# Engineering a nanobody against an ArsR-type protein

The target is an HTH arsR-type domain-containing protein from Lachnospiraceae.

Target sequence: MDDKAMLNQFAACRKLLSALGDETRQMIITVLASADCKEGMRVGEITERTHLSRPAVSHHLKILLDTEVIGLRRQATMNFYYLELGGAWGELVTLVNHIEELRKICECEEE

Starting nanobody, numbered sequentially along the chain: EVQLVESGGGTVQPGGSLRLSCEVSGTGFSILLMGWDRQAPGKQRELVATITSSGRTDYADSVKGRFAISRDKDKNTVYLEMNNLKPEDTAVYYCDVTYLPSGTGDERQSWGQGTQVTVSS

This is the structural model for those sequences.
């Protein structure tokens, strides 16, 4: 395995990993995952389902938006937040698969 | 308080190009989404293009491939490059911004006074 390849995979995931490392953002992501991925959810409903204050929800939604974990779609005067399931998540799957290959190699050597 | 100033409208022949710009000014807010709407005479206002604070773009089907939205992060300025213009693109174009005022959880929207784009032969 190439040391530079794994380091590049970590770098590609850095924003996503930083965004995921917060309990409040994990709660918001979980709530958004329960919604129709194309429809999304407005801030009021996210606030209601997470039982967090509205300023706290909006603060973390801004972070999730800036790190591309979520997207924002406007329909008339309504703003819908949704999980952005392309981009960064694909990079995470690549990293996890690489780590899984290392695990398989190490298990074989233990025998 | 958010202030929006559009510019770049005008009259062009079919097939021509225009570049609209919108400068968003003020303090005490974070921008979530910027975009352009348009309203042709006798029609309802329609969304043309949006760009998120992270740079993700979205377009109305009628303008895909012809229009490109972009932003200048340093100036809080959004642009709409309009190419291969058609008579049906004739409308007043409005810059819009969705923003979050400091210390609140209330998303807000503002848009400008509009700039006229006319495509005529």
């Amino acid at each position: 395995m190439d040391d530079k390849a794994m380091l590049n995979q970590f770098a590609a995931c850095r924003k996503l990993l930083s965004a995921l490392g917060d309990e409040t953002r994990q709660m918001i992501i979980t709530v958004l995952a329960s919604a129709d991925c194309k429809e999304g959810m407005r801030v009021g409903e996210i606030t209601e389902r997470t039982h967090l204050s509205r300023p706290a929800v909006s603060h973390h939604l801004k972070i999730l938006l800036d790190t591309e974990v979520i997207g924002l779609r406007r329909q008339a005067t309504m703003n819908f937040y949704y999980l952005e399931l392309g981009g960064a998540w694909g990079e995470l799957v690549t990293l996890v698969n690489h780590i899984e290959e290392l695990r398989k190699i190490c298990e074989c050597e233990e025998e | 308080e958010v202030q929006l100033v559009e510019s770049g409208g005008g009259t062009v022949q079919p097939g021509g190009s225009l570049r609209l710009s919108c400068e968003v000014s003020g303090t005490g807010f974070s921008i979530l989404l910027m975009g352009w709407d348009r309203q042709a005479p006798g029609k309802q206002r329609e969304l043309v293009a949006t760009i998120t604070s992270s740079g993700r773009t979205d377009y109305a089907d009628s303008v895909k491939g012809r229009f490109a939205i972009s932003r200048d992060k340093d100036k809080n300025t959004v642009y709409l490059e309009m190419n291969n213009l058609k008579p049906e693109d004739t409308a007043v174009y409005y810059c819009d911004v969705t923003y979050l005022p400091s210390g609140t959880g209330d998303e807000r929207q503002s848009w400008g006074q509009g700039t006229q784009v006319t495509v005529s032969s």

All structures and outcomes are computed rather than measured, with each effect judged by comparing predicted interfaces.

## 1. Gly103Ser

Gly103Ser, in the nanobody's CDR3, performs on a par with the starting design. Neither glycine nor serine keeps a steady contact with the target, so the added hydroxyl has no evident partner there. The starting design remains the incumbent.

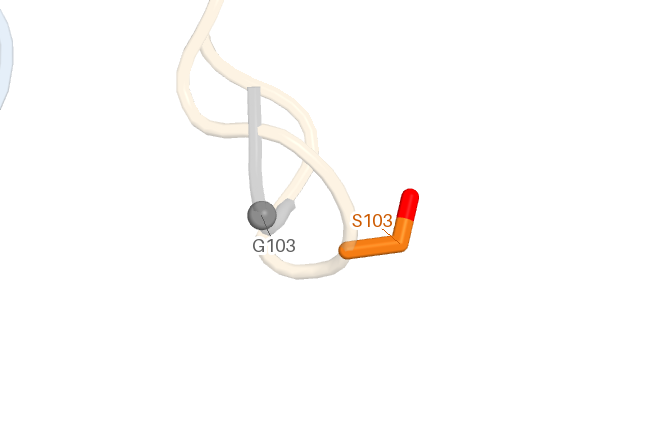
Gly103Ser, with no target residue near enough to draw; close-ups show the old side chain in gray, the new one in orange and target residues in blue. Throughout, dashed lines are the polar contacts of just the one model drawn; only those that persist from model to model count as bonds in the text.

## 2. Leu33His, Gly105Ala and Glu107Leu

This candidate underperforms the incumbent in silico by a wide margin. In the incumbent, Leu33 grazes the target's Leu72 and Arg74, and the Gly105 backbone hydrogen-bonds to target Arg54 and Ser58. The binder's Glu107 rests against target Val43, Asn79 and Tyr81, hydrogen-bonding to the last two, which a leucine side chain cannot do. The candidate cannot be placed reliably on the target, and this comparison alone cannot divide the blame.

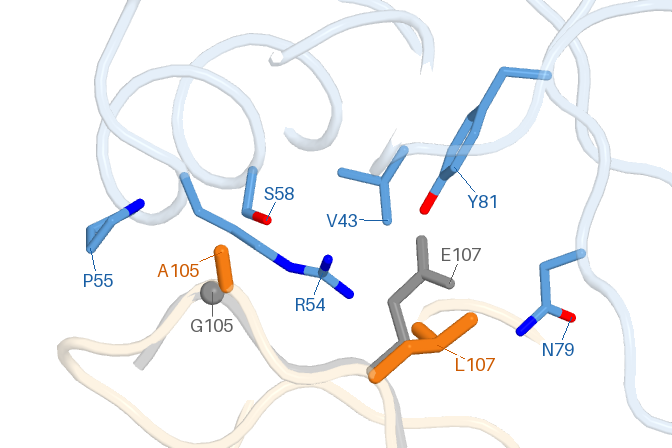
Glu107Leu and Gly105Ala, overlaid on the incumbent's pose, with target Val43, Arg54, Pro55, Ser58, Asn79 and Tyr81.

## 3. Asp106Gly

Asp106Gly, in CDR3, underperforms the incumbent. Aspartate forms a salt bridge with Arg54 on a target helix, whereas glycine only brushes that residue and Ser58. The neighbouring binder residue Gly105 also loses its backbone hydrogen bonds to both, suggesting that the charge pair holds the loop in place. New contacts from Leu33 to target Leu72 and from Trp111 to target Thr77 do not compensate.

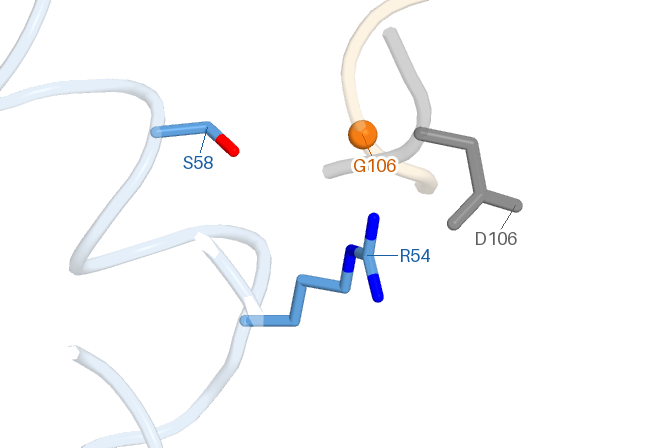
Asp106Gly beside target Arg54 and Ser58.

## 4. Leu33His

On its own, Leu33His in CDR1 underperforms severely. Leucine makes only light contact with the target's strand residues Leu72 and Arg74, yet histidine leaves no dependable model of the complex. A rigid, polar ring may fit poorly in this space. This substitution is enough to produce a setback like that of candidate 2, although the other two changes there are not thereby shown to be harmless.

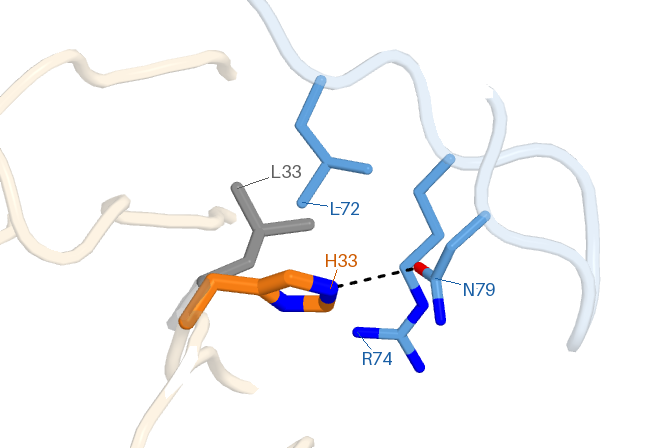
Leu33His with target Leu72, Arg74 and Asn79.

## 5. Asp106Ser

The Asp106Ser candidate underperforms in silico. The salt bridge to target Arg54 disappears, as does the hydrogen bond from the binder's Gly105 to that arginine, although Leu33 gains contact with target Leu72. Since serine and glycine both fall short, the likely requirement is the negative charge, which a hydroxyl cannot supply.

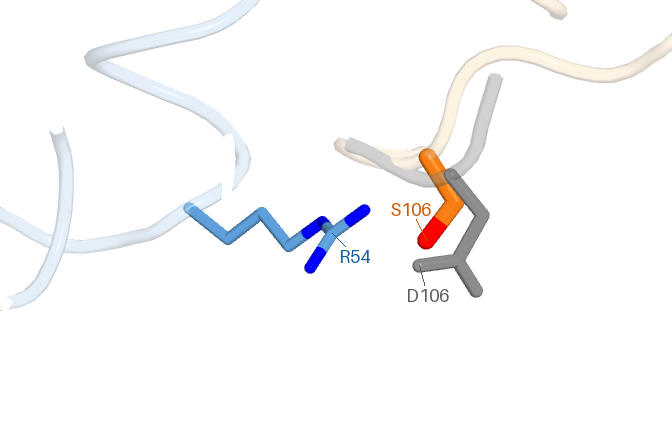
Asp106Ser beside target Arg54.

## 6. Thr52Val

Thr52Val, in CDR2, roughly matches the incumbent and is not kept. Exchanging a hydroxyl for a methyl turns a glancing contact with target Leu72 into closer packing, and the binder's Leu33 settles against the same residue. The chemistry suits a leucine partner, but the added contact brings no clear predicted benefit.

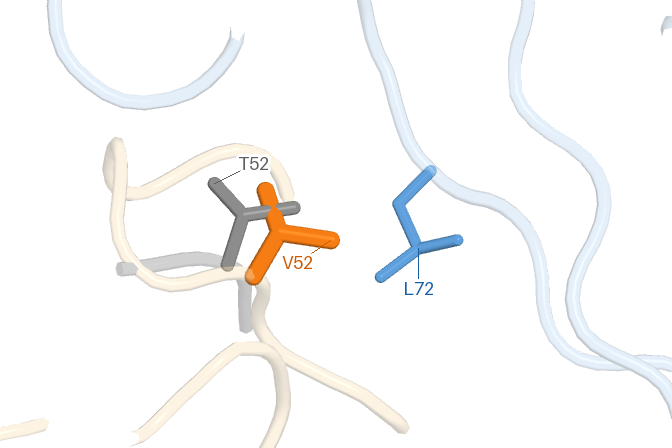
Thr52Val next to target Leu72.

## 7. Ser54Arg

With Ser54Arg, the nanobody greatly underperforms the incumbent. This CDR2 serine lies against the target's Asp66 and Glu68, so a positive charge might seem attractive. However, the prediction no longer settles on a trustworthy arrangement. Arginine may simply be too large for the site, whatever its charge offers.

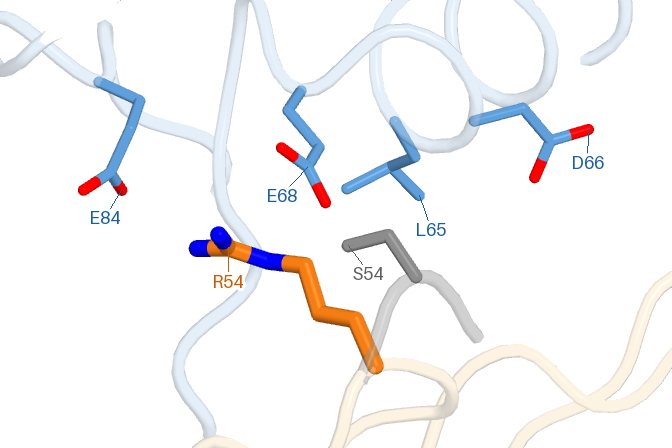
Ser54Arg among target Leu65, Asp66, Glu68 and Glu84.

## 8. Leu32Val, Leu33Gln and Gly105Asp

Together these substitutions underperform heavily in silico. Valine shortens the binder's Leu32, which leans on target Lys62 and Leu65, and glutamine puts a polar group where Leu33 approaches target Leu72. Aspartate may restrict the backbone shape that lets Gly105 bond to target Arg54 and Ser58. The candidate's placement is uncertain, so each explanation remains a possibility only.

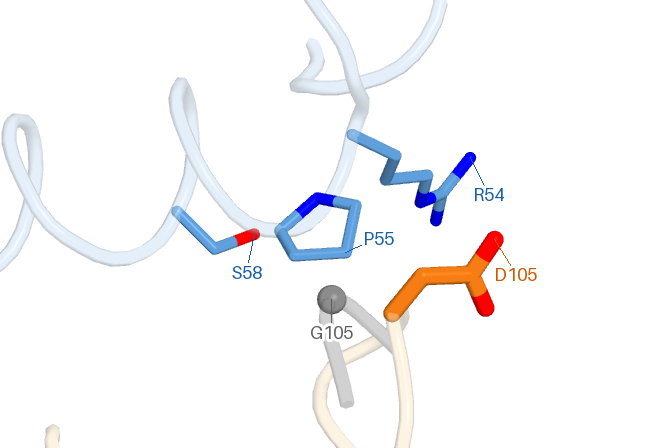
Gly105Asp, overlaid on the incumbent's pose, with target Arg54, Pro55 and Ser58.

## 9. Ile31Thr, Ser53Ala and Asp96Pro

This combination underperforms the incumbent by a long way. The binder's Ile31 only skims target Lys62, but Ser53 hydrogen-bonds to target Asp66, and Asp96 forms a salt bridge with target Arg74. Alanine and proline lack the groups for these bonds, and proline may also distort the base of CDR3. No reliable complex emerges, and the individual effects cannot be separated.

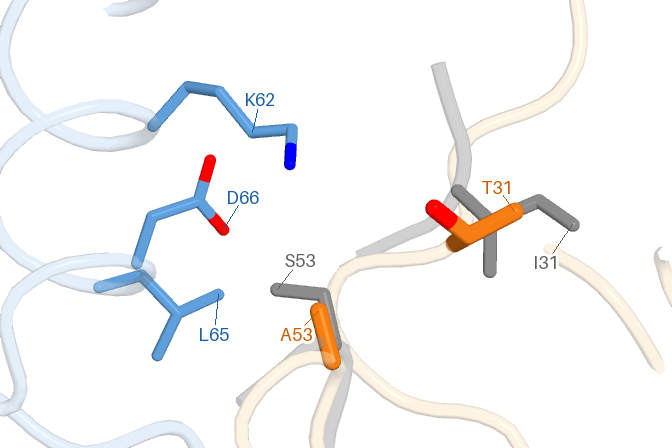
Ser53Ala and Ile31Thr, overlaid on the incumbent's pose, with target Lys62, Leu65 and Asp66.

## 10. Glu107Gln

Glu107Gln comes out level with the incumbent and is not adopted. Glutamine keeps the packing and hydrogen bond with target Tyr81 but gives up Val43 and Asn79, while the binder's Gly105 loses its bond to target Arg54. In exchange, binder Leu47, Leu100 and Asp106 gain packing against target Arg74, Lys62 and Arg54, respectively. The charge at position 107 therefore appears dispensable.

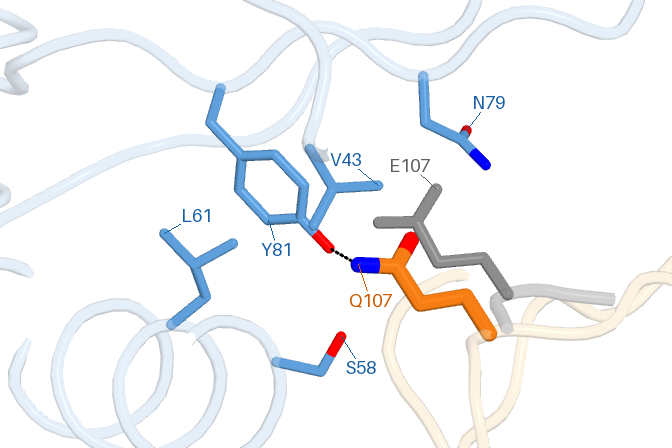
Glu107Gln with target Val43, Ser58, Leu61, Asn79 and Tyr81.

## 11. Ser54Gly, Thr98Val and Leu100Ile

This candidate outperforms the starting design in silico and becomes the incumbent. Gly54 retains only faint contact with target Leu65, Asp66 and Glu68. Val98 presses against target Arg74, which threonine scarcely reached, and Ile100 preserves leucine's contact with target Ser58. Elsewhere, the binder's Leu33 gains packing with target Leu72, while Asp106 loses its salt bridge to target Arg54.

A nonpolar valine plausibly suits the aliphatic stem of Arg74, and glycine may ease crowding in CDR2. No substitution is tested alone, so the gain belongs to the set.

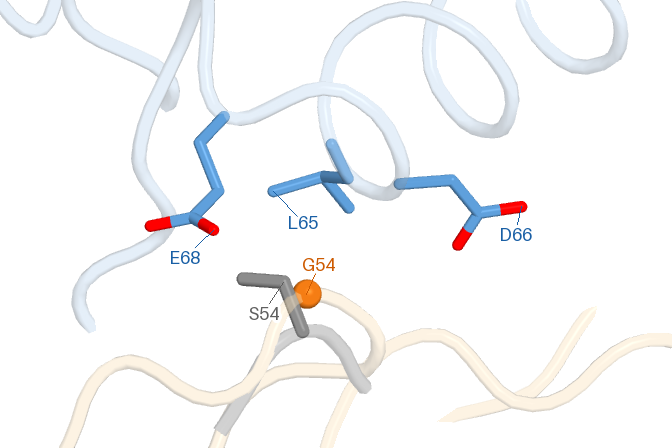
Ser54Gly with target Leu65, Asp66 and Glu68.

## 12. Gln109Asn

Gln109Asn outperforms the new incumbent and is carried forward. Glutamine lies against target Arg74, whereas asparagine, one methylene shorter, meets target Thr77 and hydrogen-bonds to Asn79. The shorter side chain seems to position its amide better. Packing also develops between binder Leu32, Asp96 and Val98 and target Tyr81, Arg74 and Leu72, respectively.

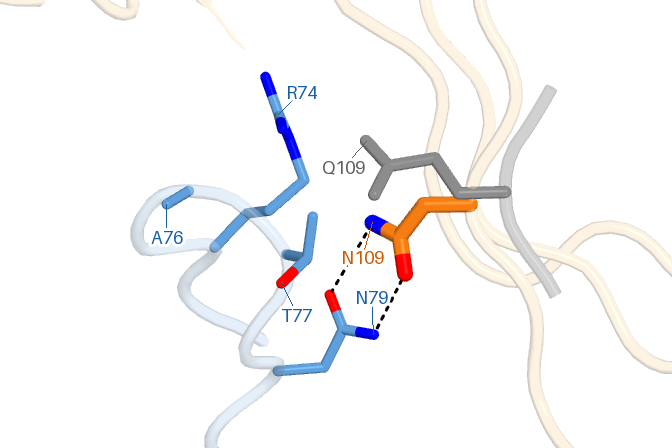
Gln109Asn with target Arg74, Ala76, Thr77 and Asn79.

## 13. Ser30Phe, Leu32Val and Asp106Glu

These substitutions jointly underperform the incumbent. Phe30 contacts target Lys62 just as serine does. Val32 keeps target Leu65 and gains Leu72, but loses Lys62 and Tyr81. The salt bridge from Asp106 to target Arg54, present again in the incumbent's model, dwindles to a marginal contact with glutamate. The binder also loses the bond from Asn109 to target Asn79 and some packing by Asp96 and Val98. Length may thus matter alongside charge at position 106, although that change is not isolated.

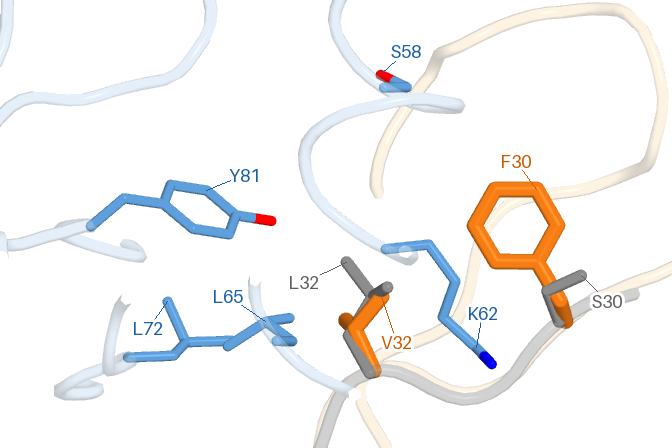
Leu32Val and Ser30Phe with target Ser58, Lys62, Leu65, Leu72 and Tyr81.

## 14. Gly103Ser

Applied to the current incumbent, Gly103Ser outperforms it in silico and is retained. The position still has no lasting contact with the target. Binder Asp106 gains packing against target Arg54, while Ser30, Leu32 and Arg56 lose packing against target Lys62, Tyr81 and Glu84, respectively. These contacts do not explain the gain, though serine might limit the flexibility of CDR3. The same substitution is neutral in candidate 1, so its effect appears to depend on the surrounding sequence.

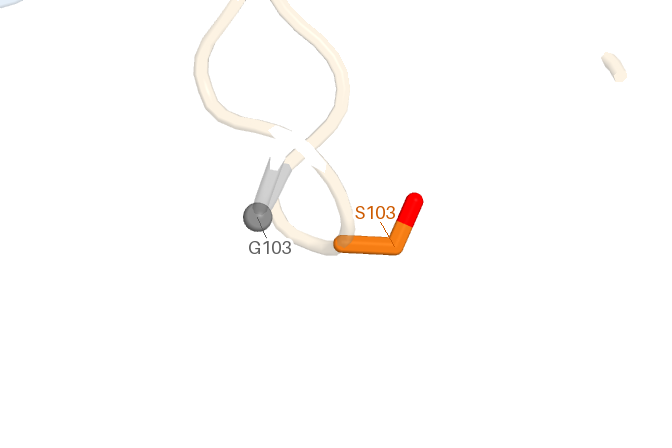
Gly103Ser, with no target residue close enough to be shown.

## 15. Val98Glu

Val98Glu sharply underperforms the incumbent. Valine at this stage sits against target Leu72 and Asn79. Glutamate instead lies along target Arg74, forms a salt bridge with it and hydrogen-bonds to Asn79. Meanwhile, the binder's Asn109 loses its own bond to Asn79, and Asp106 and Trp111 lose packing with target Arg54 and Thr77.

Arg74 already pairs with the binder's Asp37 and Asp96. Another carboxylate may crowd like charges together and be costly to bury, outweighing the new salt bridge.

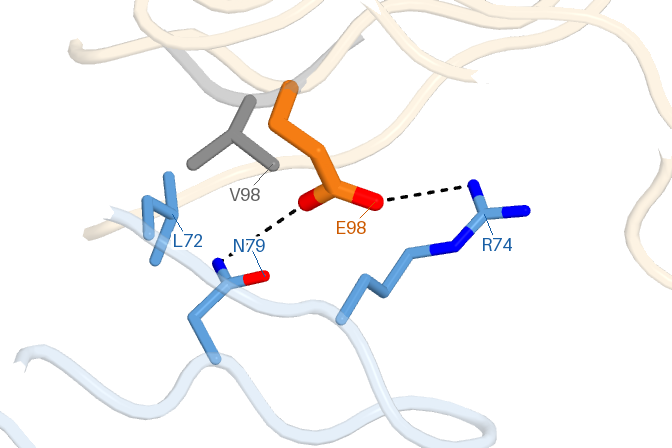
Val98Glu with target Leu72, Arg74 and Asn79.

## 16. Ser102Arg

Ser102Arg leaves performance essentially unchanged, and the incumbent stands. Neither side chain engages the target consistently, and the only contact gained is between binder Ser30 and target Lys62. This part of CDR3 probably faces solvent, where a large charged residue is easily accommodated.

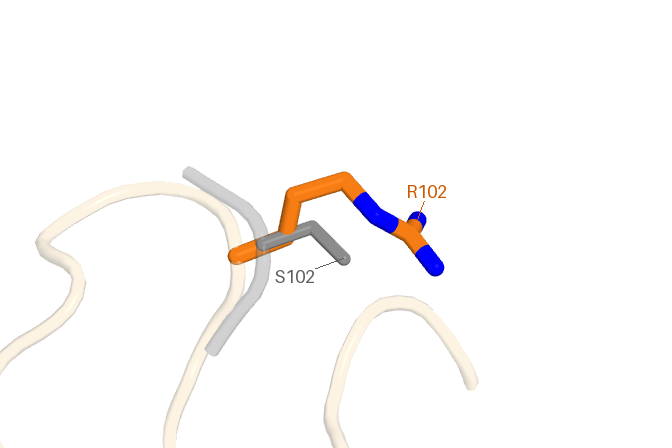
Ser102Arg, with no target residue within drawing range.

## The resulting design

The best design carries Ser54Gly, Thr98Val, Leu100Ile, Gly103Ser and Gln109Asn. It far outperforms the starting nanobody in silico, and its interface is predicted with confidence.

Final sequence: EVQLVESGGGTVQPGGSLRLSCEVSGTGFSILLMGWDRQAPGKQRELVATITSGGRTDYADSVKGRFAISRDKDKNTVYLEMNNLKPEDTAVYYCDVVYIPSSTGDERNSWGQGTQVTVSS

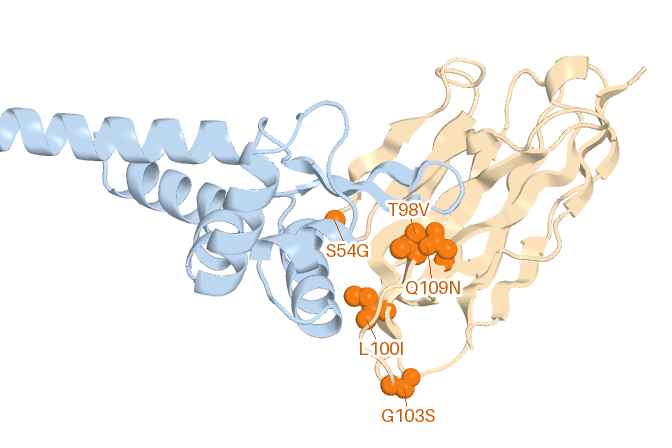
The whole final complex, with the target in pale blue, the binder in pale orange and the side chains that differ from the start as orange spheres.

## What this target wants from a binder

The predictions favor acidic partners for two target arginines: binder Asp37 and Asp96 for Arg74, and Asp106 for Arg54. In CDR2, Ser53 hydrogen-bonds to target Asp66, while Arg56 pairs with target Glu84 and bonds to Tyr82. The target's Asn79 and Tyr81 are served by polar side chains of suitable length, namely asparagine at binder position 109 and glutamate at 107, where glutamine does about as well.

Around the target's Leu65 and Leu72, the models favor aliphatic packing from binder Leu32, Leu33 and Val98, with Ile100 covering target Ser58. A small residue appears to suit binder position 54. Serine helps at 103 in the improved design, despite making no steady contact.

The changes to avoid in the binder, on this computed evidence, are histidine at 33, arginine at 54, glutamate at 98 and loss of the aspartate at 106. An opposite charge nearby on the target is not sufficient reason to add a charged residue, because the side chain must also suit the space and its neighbours.